# Minibinder variants against ribosomal protein S8

The target is ribosomal protein S8 from Oomycota.

Target sequence: MIITDTLSNLFSKIKNGYLAKKSKITQQKSKQSINILNILVREGFIKSYKINSKNQLDIYLKYRKNKAVITEIKRLSKPGKRLYIKNKDLYKKKRGFYIISTSIGILTDLQAKKLNVGGELICKIF

Starting binder: QEEEQHLLYKKNMDKFMELAEEMLGLEKFKKLMKKIQEEAYKIEEFANEEKRLRIIEEFIREEKEKEQ

Predicted structure:
Amino acid sequence: MIITDTLSNLFSKIKNGYLAKKSKITQQKSKQSINILNILVREGFIKSYKINSKNQLDIYLKYRKNKAVITEIKRLSKPGKRLYIKNKDLYKKKRGFYIISTSIGILTDLQAKKLNVGGELICKIF
Amino acid sequence: QEEEQHLLYKKNMDKFMELAEEMLGLEKFKKLMKKIQEEAYKIEEFANEEKRLRIIEEFIREEKEKEQ
């Protein structure tokens, strides 16, 4: 319960932060959260993140022309209902941006395609 | 301006990782990717874009030296 709620909490805080038009949110630090945030920063979905003096994540949200960069983050694979995708099926996805947990780490759908791996579908971002 | 700087950062990082894959080969590159994700959350400086690159360069040197 504790470990699987971390990503759901992260996604909820990001979504709620955008709805409230916040510039910054704070989330408990975790390995998976940081690896996901690194992807979000690189892809331009958030502005940046920092580790603050309380060893927590300060996440700086990104807006374009006063509109949130992220429209939605949908959690996909959950305890009790795991969702997996094979590498070949990554070439069929059309809308959105996927984050996938693979044997070599948490990757984007594009990275997973290039490295010939599949894995567990963590989330979809619009 | 800010978006333009981000696009440049992404392009530079993408190119750097392509060169790392060519230099290391696919299997060592996969090990590099795994090491980054296992170690990055422990390193506060990894959140800083400039320091991130230097940290990744060190991981690359370590993977390359294992060829011996």

All structures and changes in binding described here are computational predictions, not experimental observations.

## 1. M33F and K42N

Binder M33, in the second helix, only grazed the target's I104, L107 and Q111, while binder loop residue K42 had no lasting contact. The variant came out ahead in the prediction and became the running best.

F33 rested against target I104 and L107, and N42 against Y49. The binder shifted, bringing its A40 onto target K31 and I34 and giving up its E3 salt bridge to R64. A broad aromatic ring plausibly covered the hydrophobic patch better than methionine, though either swap could have supplied the gain.

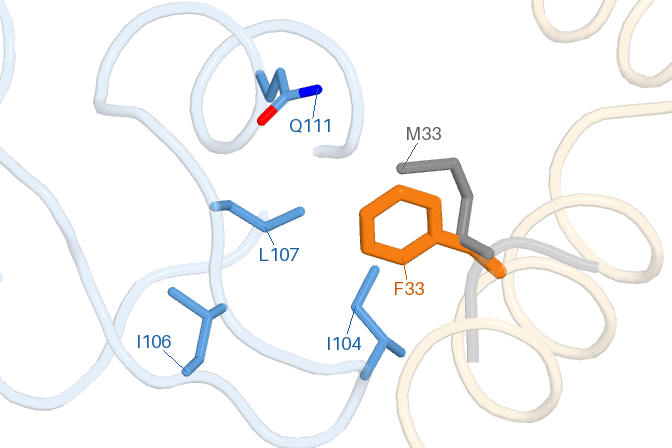
M33F beside target I104, I106, L107 and Q111, with the old side chain gray, the new one orange and target residues blue. These views use one predicted model apiece and draw its polar contacts as dashes; only those that persist from model to model count as bonds in the text.

## 2. Q37Y and I43Y

Binder Q37, in the second helix, lay against target N35 and G105, hydrogen bonding to N35 through its own backbone and also to the backbone of I106. Binder loop residue I43 leaned on target Y49 and made a backbone hydrogen bond to it.

This pair came out far behind in the prediction, with no reliable placement on the target. Tyrosine may have been a poor substitute for a slender amide so close to the target's backbone.

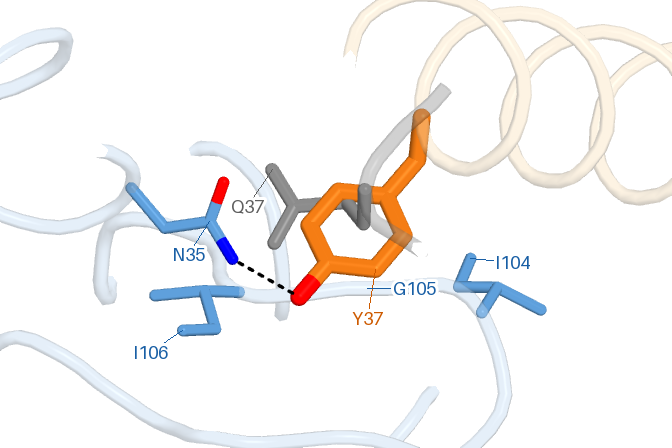
Q37Y with target N35, I104, G105 and I106.

## 3. K34Y and A40Y

In the running best, helix residue K34 touched target I104, and loop residue A40 sat against target K31 and I34. With tyrosine at both positions, the variant fell far behind in the prediction and had no dependable pose. A spot that suited alanine's methyl group may have lacked room for a ring.

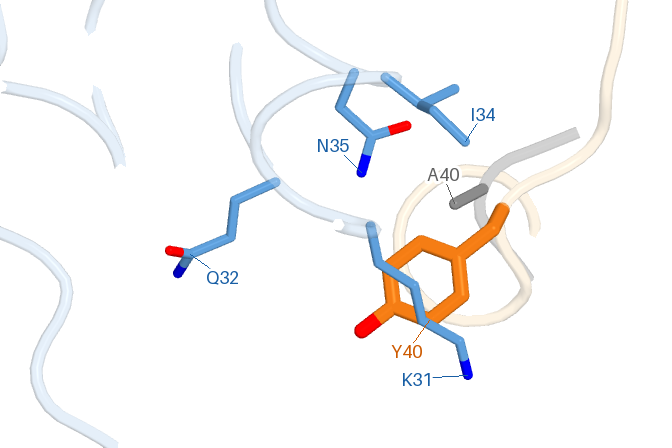
A40Y, laid onto the earlier design's pose, with target K31, Q32, I34 and N35.

## 4. K10E and E18K

These swaps reversed charges in the binder's first helix, where K10 lay against target R42 and E18 made no persistent contact. The prediction put the variant behind the running best.

E10 touched target G44 and formed a salt bridge with K62, K18 stayed clear of the target, and binder Y9 lost its contact with R42. The new salt bridge was not enough, perhaps because an acid was unwelcome near the target's E43.

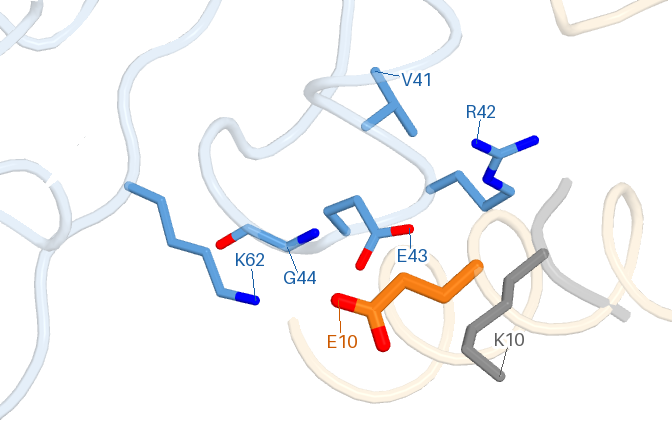
K10E with target V41, R42, E43, G44 and K62.

## 5. Q37N and E44K

The first swap shortened binder Q37, which bridged target N35 and the G105–I106 stretch. The second reversed the charge of E44, a binder loop residue without a regular partner.

The variant came out far behind in the prediction, and its position on the target was uncertain. Altering the well-connected glutamine seemed the likelier cause, but there were no trustworthy contacts to confirm it.

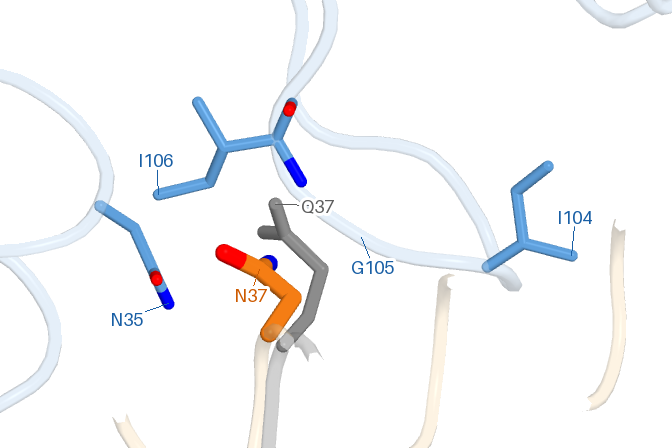
Q37N, laid onto the earlier design's pose, with target N35, I104, G105 and I106.

## 6. H6D and Q37N

Here the shorter amide at 37 was paired with a swap in the binder's first helix, where H6 touched target G44 and hydrogen bonded to the backbone of V41. In the prediction, this variant trailed far behind.

D6 stayed against G44 and formed a salt bridge with target K62. N37 still touched G105 and hydrogen bonded to N35 and the I106 backbone. Elsewhere, binder K10 gained a salt bridge to E43, while D14 lost its bridge to R42 and N42 left Y49. These mixed changes did not explain so large a drop.

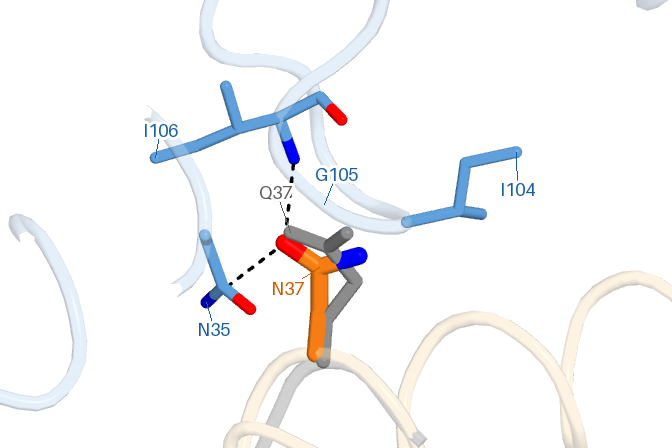
Q37N with target N35, I104, G105 and I106.

## 7. H6K and Y41W

Binder H6, which met target V41 and G44, became lysine. Binder loop residue Y41, whose backbone hydrogen bonded to target N38, became tryptophan. The result was far behind the running best in the prediction.

K6 lay against target E43 and G44 without the bond to V41, and W41 kept the backbone bond to N38. Binder E3 and K10 even gained salt bridges, to R64 and E43. The lost histidine bond may have mattered, but the contacts offered no clear explanation.

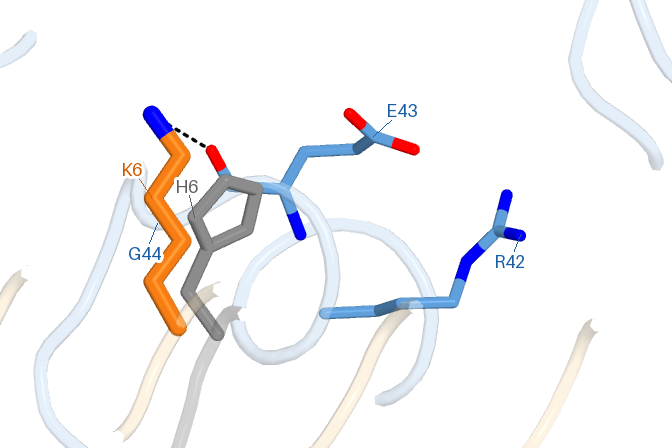
H6K with target R42, E43 and G44, the old binder laid onto the new pose.

## 8. E38D and A40L

Binder E38, in the second helix, made a backbone hydrogen bond to target K31, and A40 nestled against K31 and I34. The variant finished far behind in the prediction, with no convincing pose.

Leucine, like tyrosine earlier, may have crowded position 40. Aspartate also favors helices less than glutamate does, so either swap could have contributed.

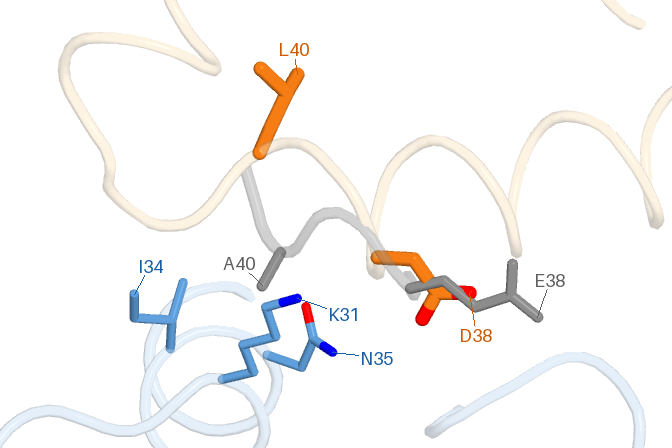
A40L and E38D, laid onto the earlier design's pose, with target K31, I34 and N35.

## 9. L26I and Q37E

Binder L26, in the second helix, just brushed target L115, while Q37 held its place against N35, G105 and the I106 backbone. The prediction left this variant far behind and could not place it reliably.

Glutamate has nearly the shape of glutamine, but its side chain cannot donate a hydrogen bond. Putting its charge against the target's backbone may have been costly, although the effect of L26I could not be separated out.

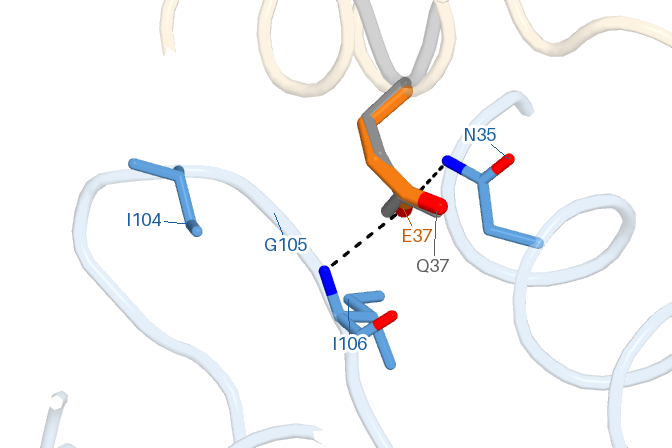
Q37E with target N35, I104, G105 and I106.

## 10. E3G and M13F

Both swaps were in the binder's first helix, where E3 had no stable contact and M13 only skimmed target R42. This variant came out ahead in the prediction, and both swaps were carried forward.

F13 settled against R42, and G3 lightly touched target K62. Binder K10 gained a salt bridge to E43, while Y9 and D14 lost their contacts with R42. An aromatic face suits arginine's flat, charged end and may have outweighed those losses, though the glycine could also have helped.

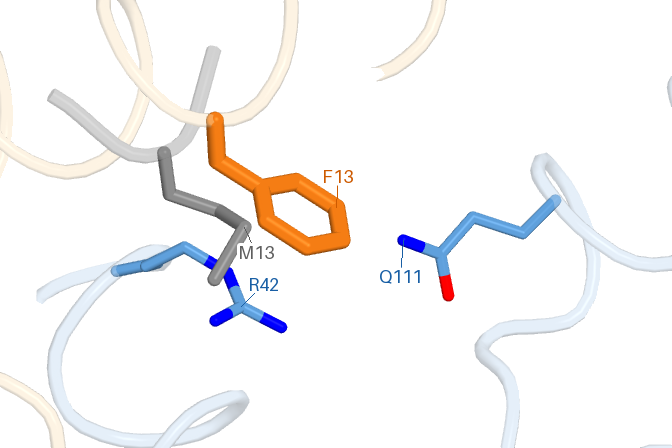
M13F with target R42 and Q111.

## 11. F13Y and K34E

The first swap added a hydroxyl to binder F13, the ring against target R42. The second made an acid of binder K34, which rested on I104. Together they came out far behind the new running best in the prediction, without a credible pose.

The hydroxyl may have fitted poorly, or glutamate may have covered I104 less well than lysine's long hydrocarbon stem.

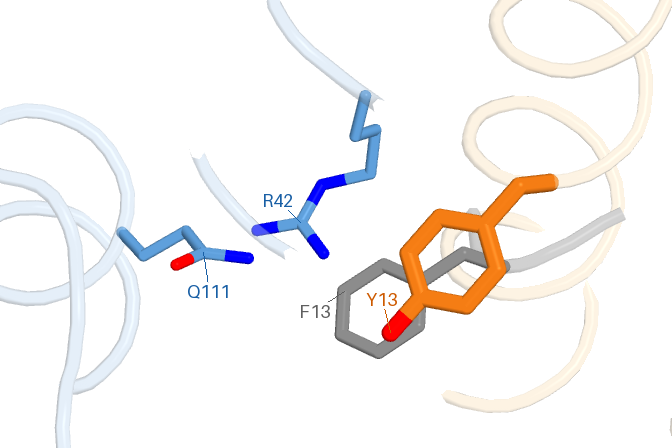
F13Y with target R42 and Q111.

## 12. K10L and L26I

In the running best, K10 lay against target E43 and formed a salt bridge with it, and L26 touched L115. The prediction placed the variant far behind.

L10 rested on target R42 with no bridge to E43, while I26 still reached L115. Binder D14 regained its bridge to R42, and H6 replaced Y9 against V41. Along with K10E, this suggested that position 10 preferred a positive charge, though isoleucine's weaker fit to helices could have added to the loss.

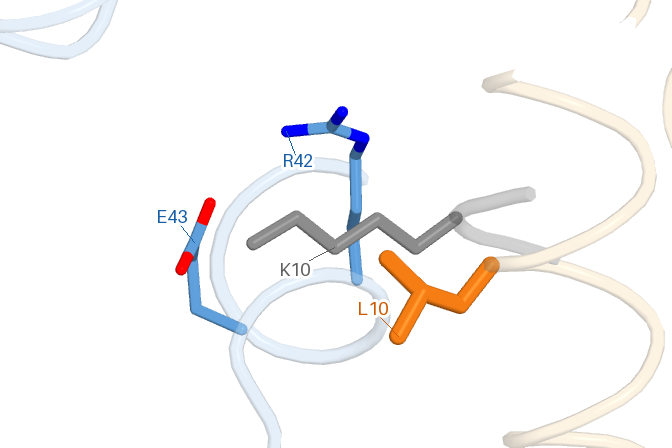
K10L with target R42 and E43.

## 13. F13N and A40R

Binder F13 covered target R42, and A40 sat against target K31 and I34. Far behind in the prediction, this variant had no well-defined pose.

Asparagine removed the aromatic face from R42, while arginine put bulk and positive charge beside the target's K31. Either could plausibly have disrupted the fit.

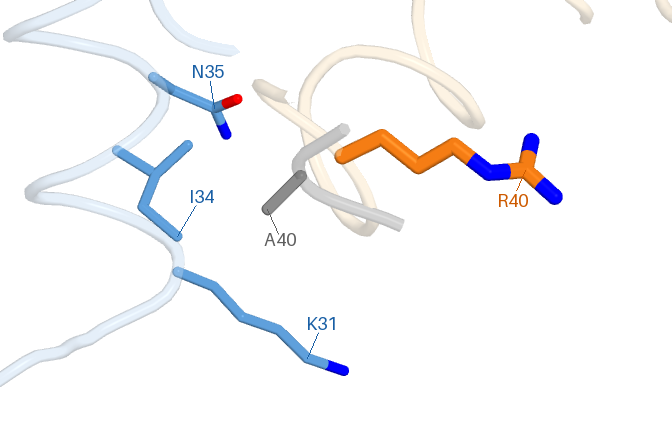
A40R, laid onto the earlier design's pose, with target K31, I34 and N35.

## 14. I43Y and E44K

By now binder I43 touched target N38, V41, R42 and Y49, with backbone hydrogen bonds to N38 and Y49. Its loop neighbor E44 still had no consistent partner. The variant moved ahead in the prediction and took over as the running best.

Y43 lay across target N38, V41, S48 and Y49 and kept the backbone bond to N38. K44 found no partner, and binder H6 gained a hydrogen bond to K62. The ring's fit against the target's strand was the more visible explanation, though the charge reversal may have helped. Both swaps had appeared earlier alongside changes to Q37, which pointed to position 37 as the cause of those setbacks.

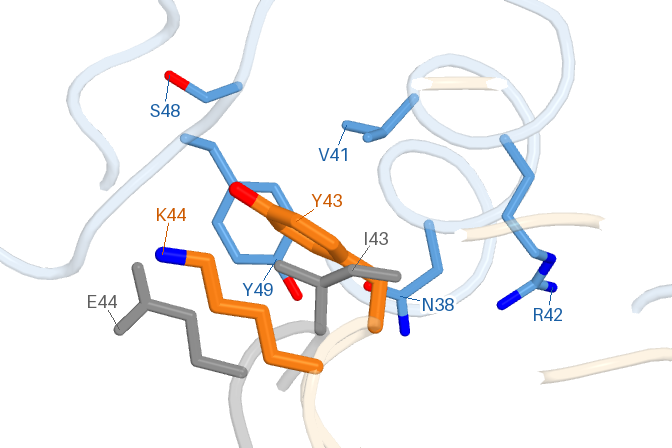
I43Y and E44K with target N38, V41, R42, S48 and Y49.

## 15. Q37S and Y43M

Binder Q37 was lodged against target N35, G105 and I106, and Y43 spanned N38, V41, S48 and Y49. With serine and methionine in their places, the variant dropped far behind in the prediction and could not be positioned with confidence.

Serine probably filled too little of glutamine's site, and flexible methionine lacked tyrosine's broad face.

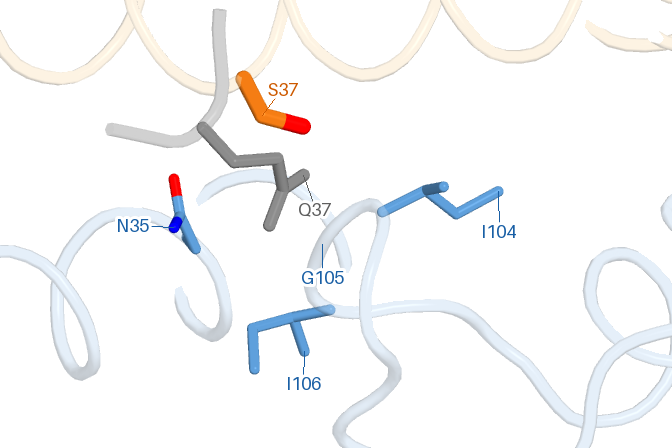
Q37S with target N35, I104, G105 and I106.

## 16. L26F and A40M

These swaps enlarged binder L26, which made only glancing contact with target L115, and A40, which abutted K31 and I34. The variant came out far behind in the prediction, with its pose unresolved.

Even a flexible side chain may have been too large at 40, although the phenylalanine could share the blame.

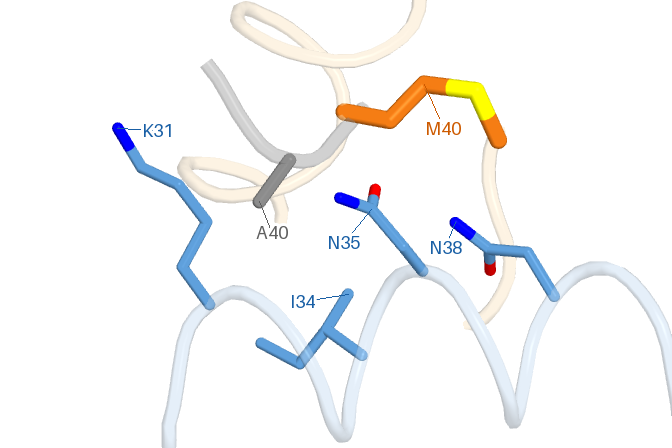
A40M with target K31, I34, N35 and N38.

## 17. Y41W and N42Q

In the binder's loop, Y41 made a backbone hydrogen bond to target N38, and N42 hydrogen bonded to Y49. The prediction had this variant far behind the running best.

The binder shifted, with W41 against target K29, K31 and I34 and Q42 lacking a lasting contact. Binder K44 gained a backbone bond to I51, but E38 and A40 lost their hold on K31, and A40 also left I34. The larger ring may have displaced the alanine, though W41 had kept its bond to N38 in variant 7, so N42Q may have had a part in the shift.

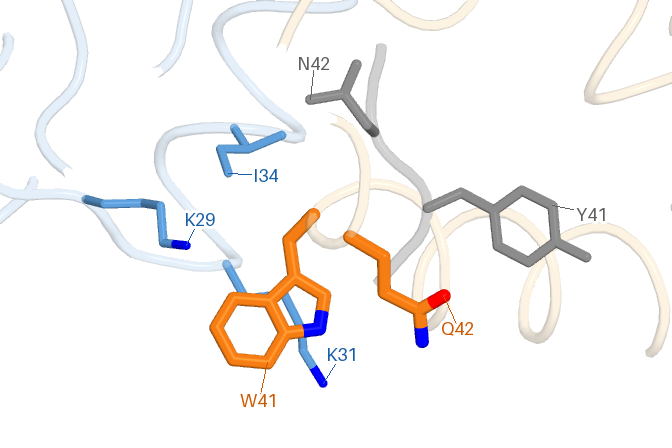
Y41W and N42Q with target K29, K31 and I34, the old binder laid onto the new pose.

## What the predictions favor

The best design was variant 14, carrying E3G, M13F, M33F, K42N, I43Y and E44K. It came out far ahead of the starting binder in the prediction, with a confidently modelled interface.

Best binder: QEGEQHLLYKKNFDKFMELAEEMLGLEKFKKLFKKIQEEAYNYKEFANEEKRLRIIEEFIREEKEKEQ

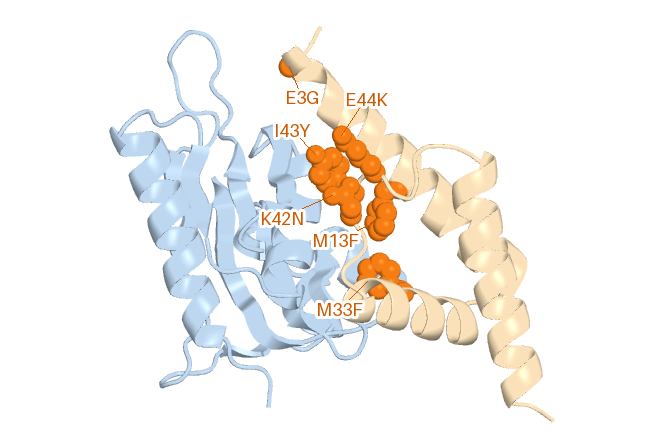
The whole final complex, with the target pale blue, the binder pale orange and side chains that differ from the start as orange spheres.

Because the swaps came in pairs, each preference is an inference. The predictions favored aromatic side chains at binder positions that already faced the target: phenylalanine at 33 on I104 and L107, phenylalanine at 13 on R42, and tyrosine at 43 across N38, V41, S48 and Y49. Binder F29 on target L115, and K30 and K34 on I104, extended the nonpolar contact.

The favored polar residues were glutamine at 37 against target N35 and the G105–I106 backbone, lysine at 10 opposite E43, histidine at 6 near G44 and K62, and asparagine at 42 beside Y49. Position 40 appeared to need a side chain as small as alanine against target K31 and I34.

The predictions argued most consistently against replacing binder Q37 or enlarging A40, since every such variant fell far behind. Tryptophan at 41, swaps at L26 or K34, and removing the positive charge at 10 also appeared only in variants that lost ground. An extra salt bridge elsewhere was no guarantee of better predicted binding.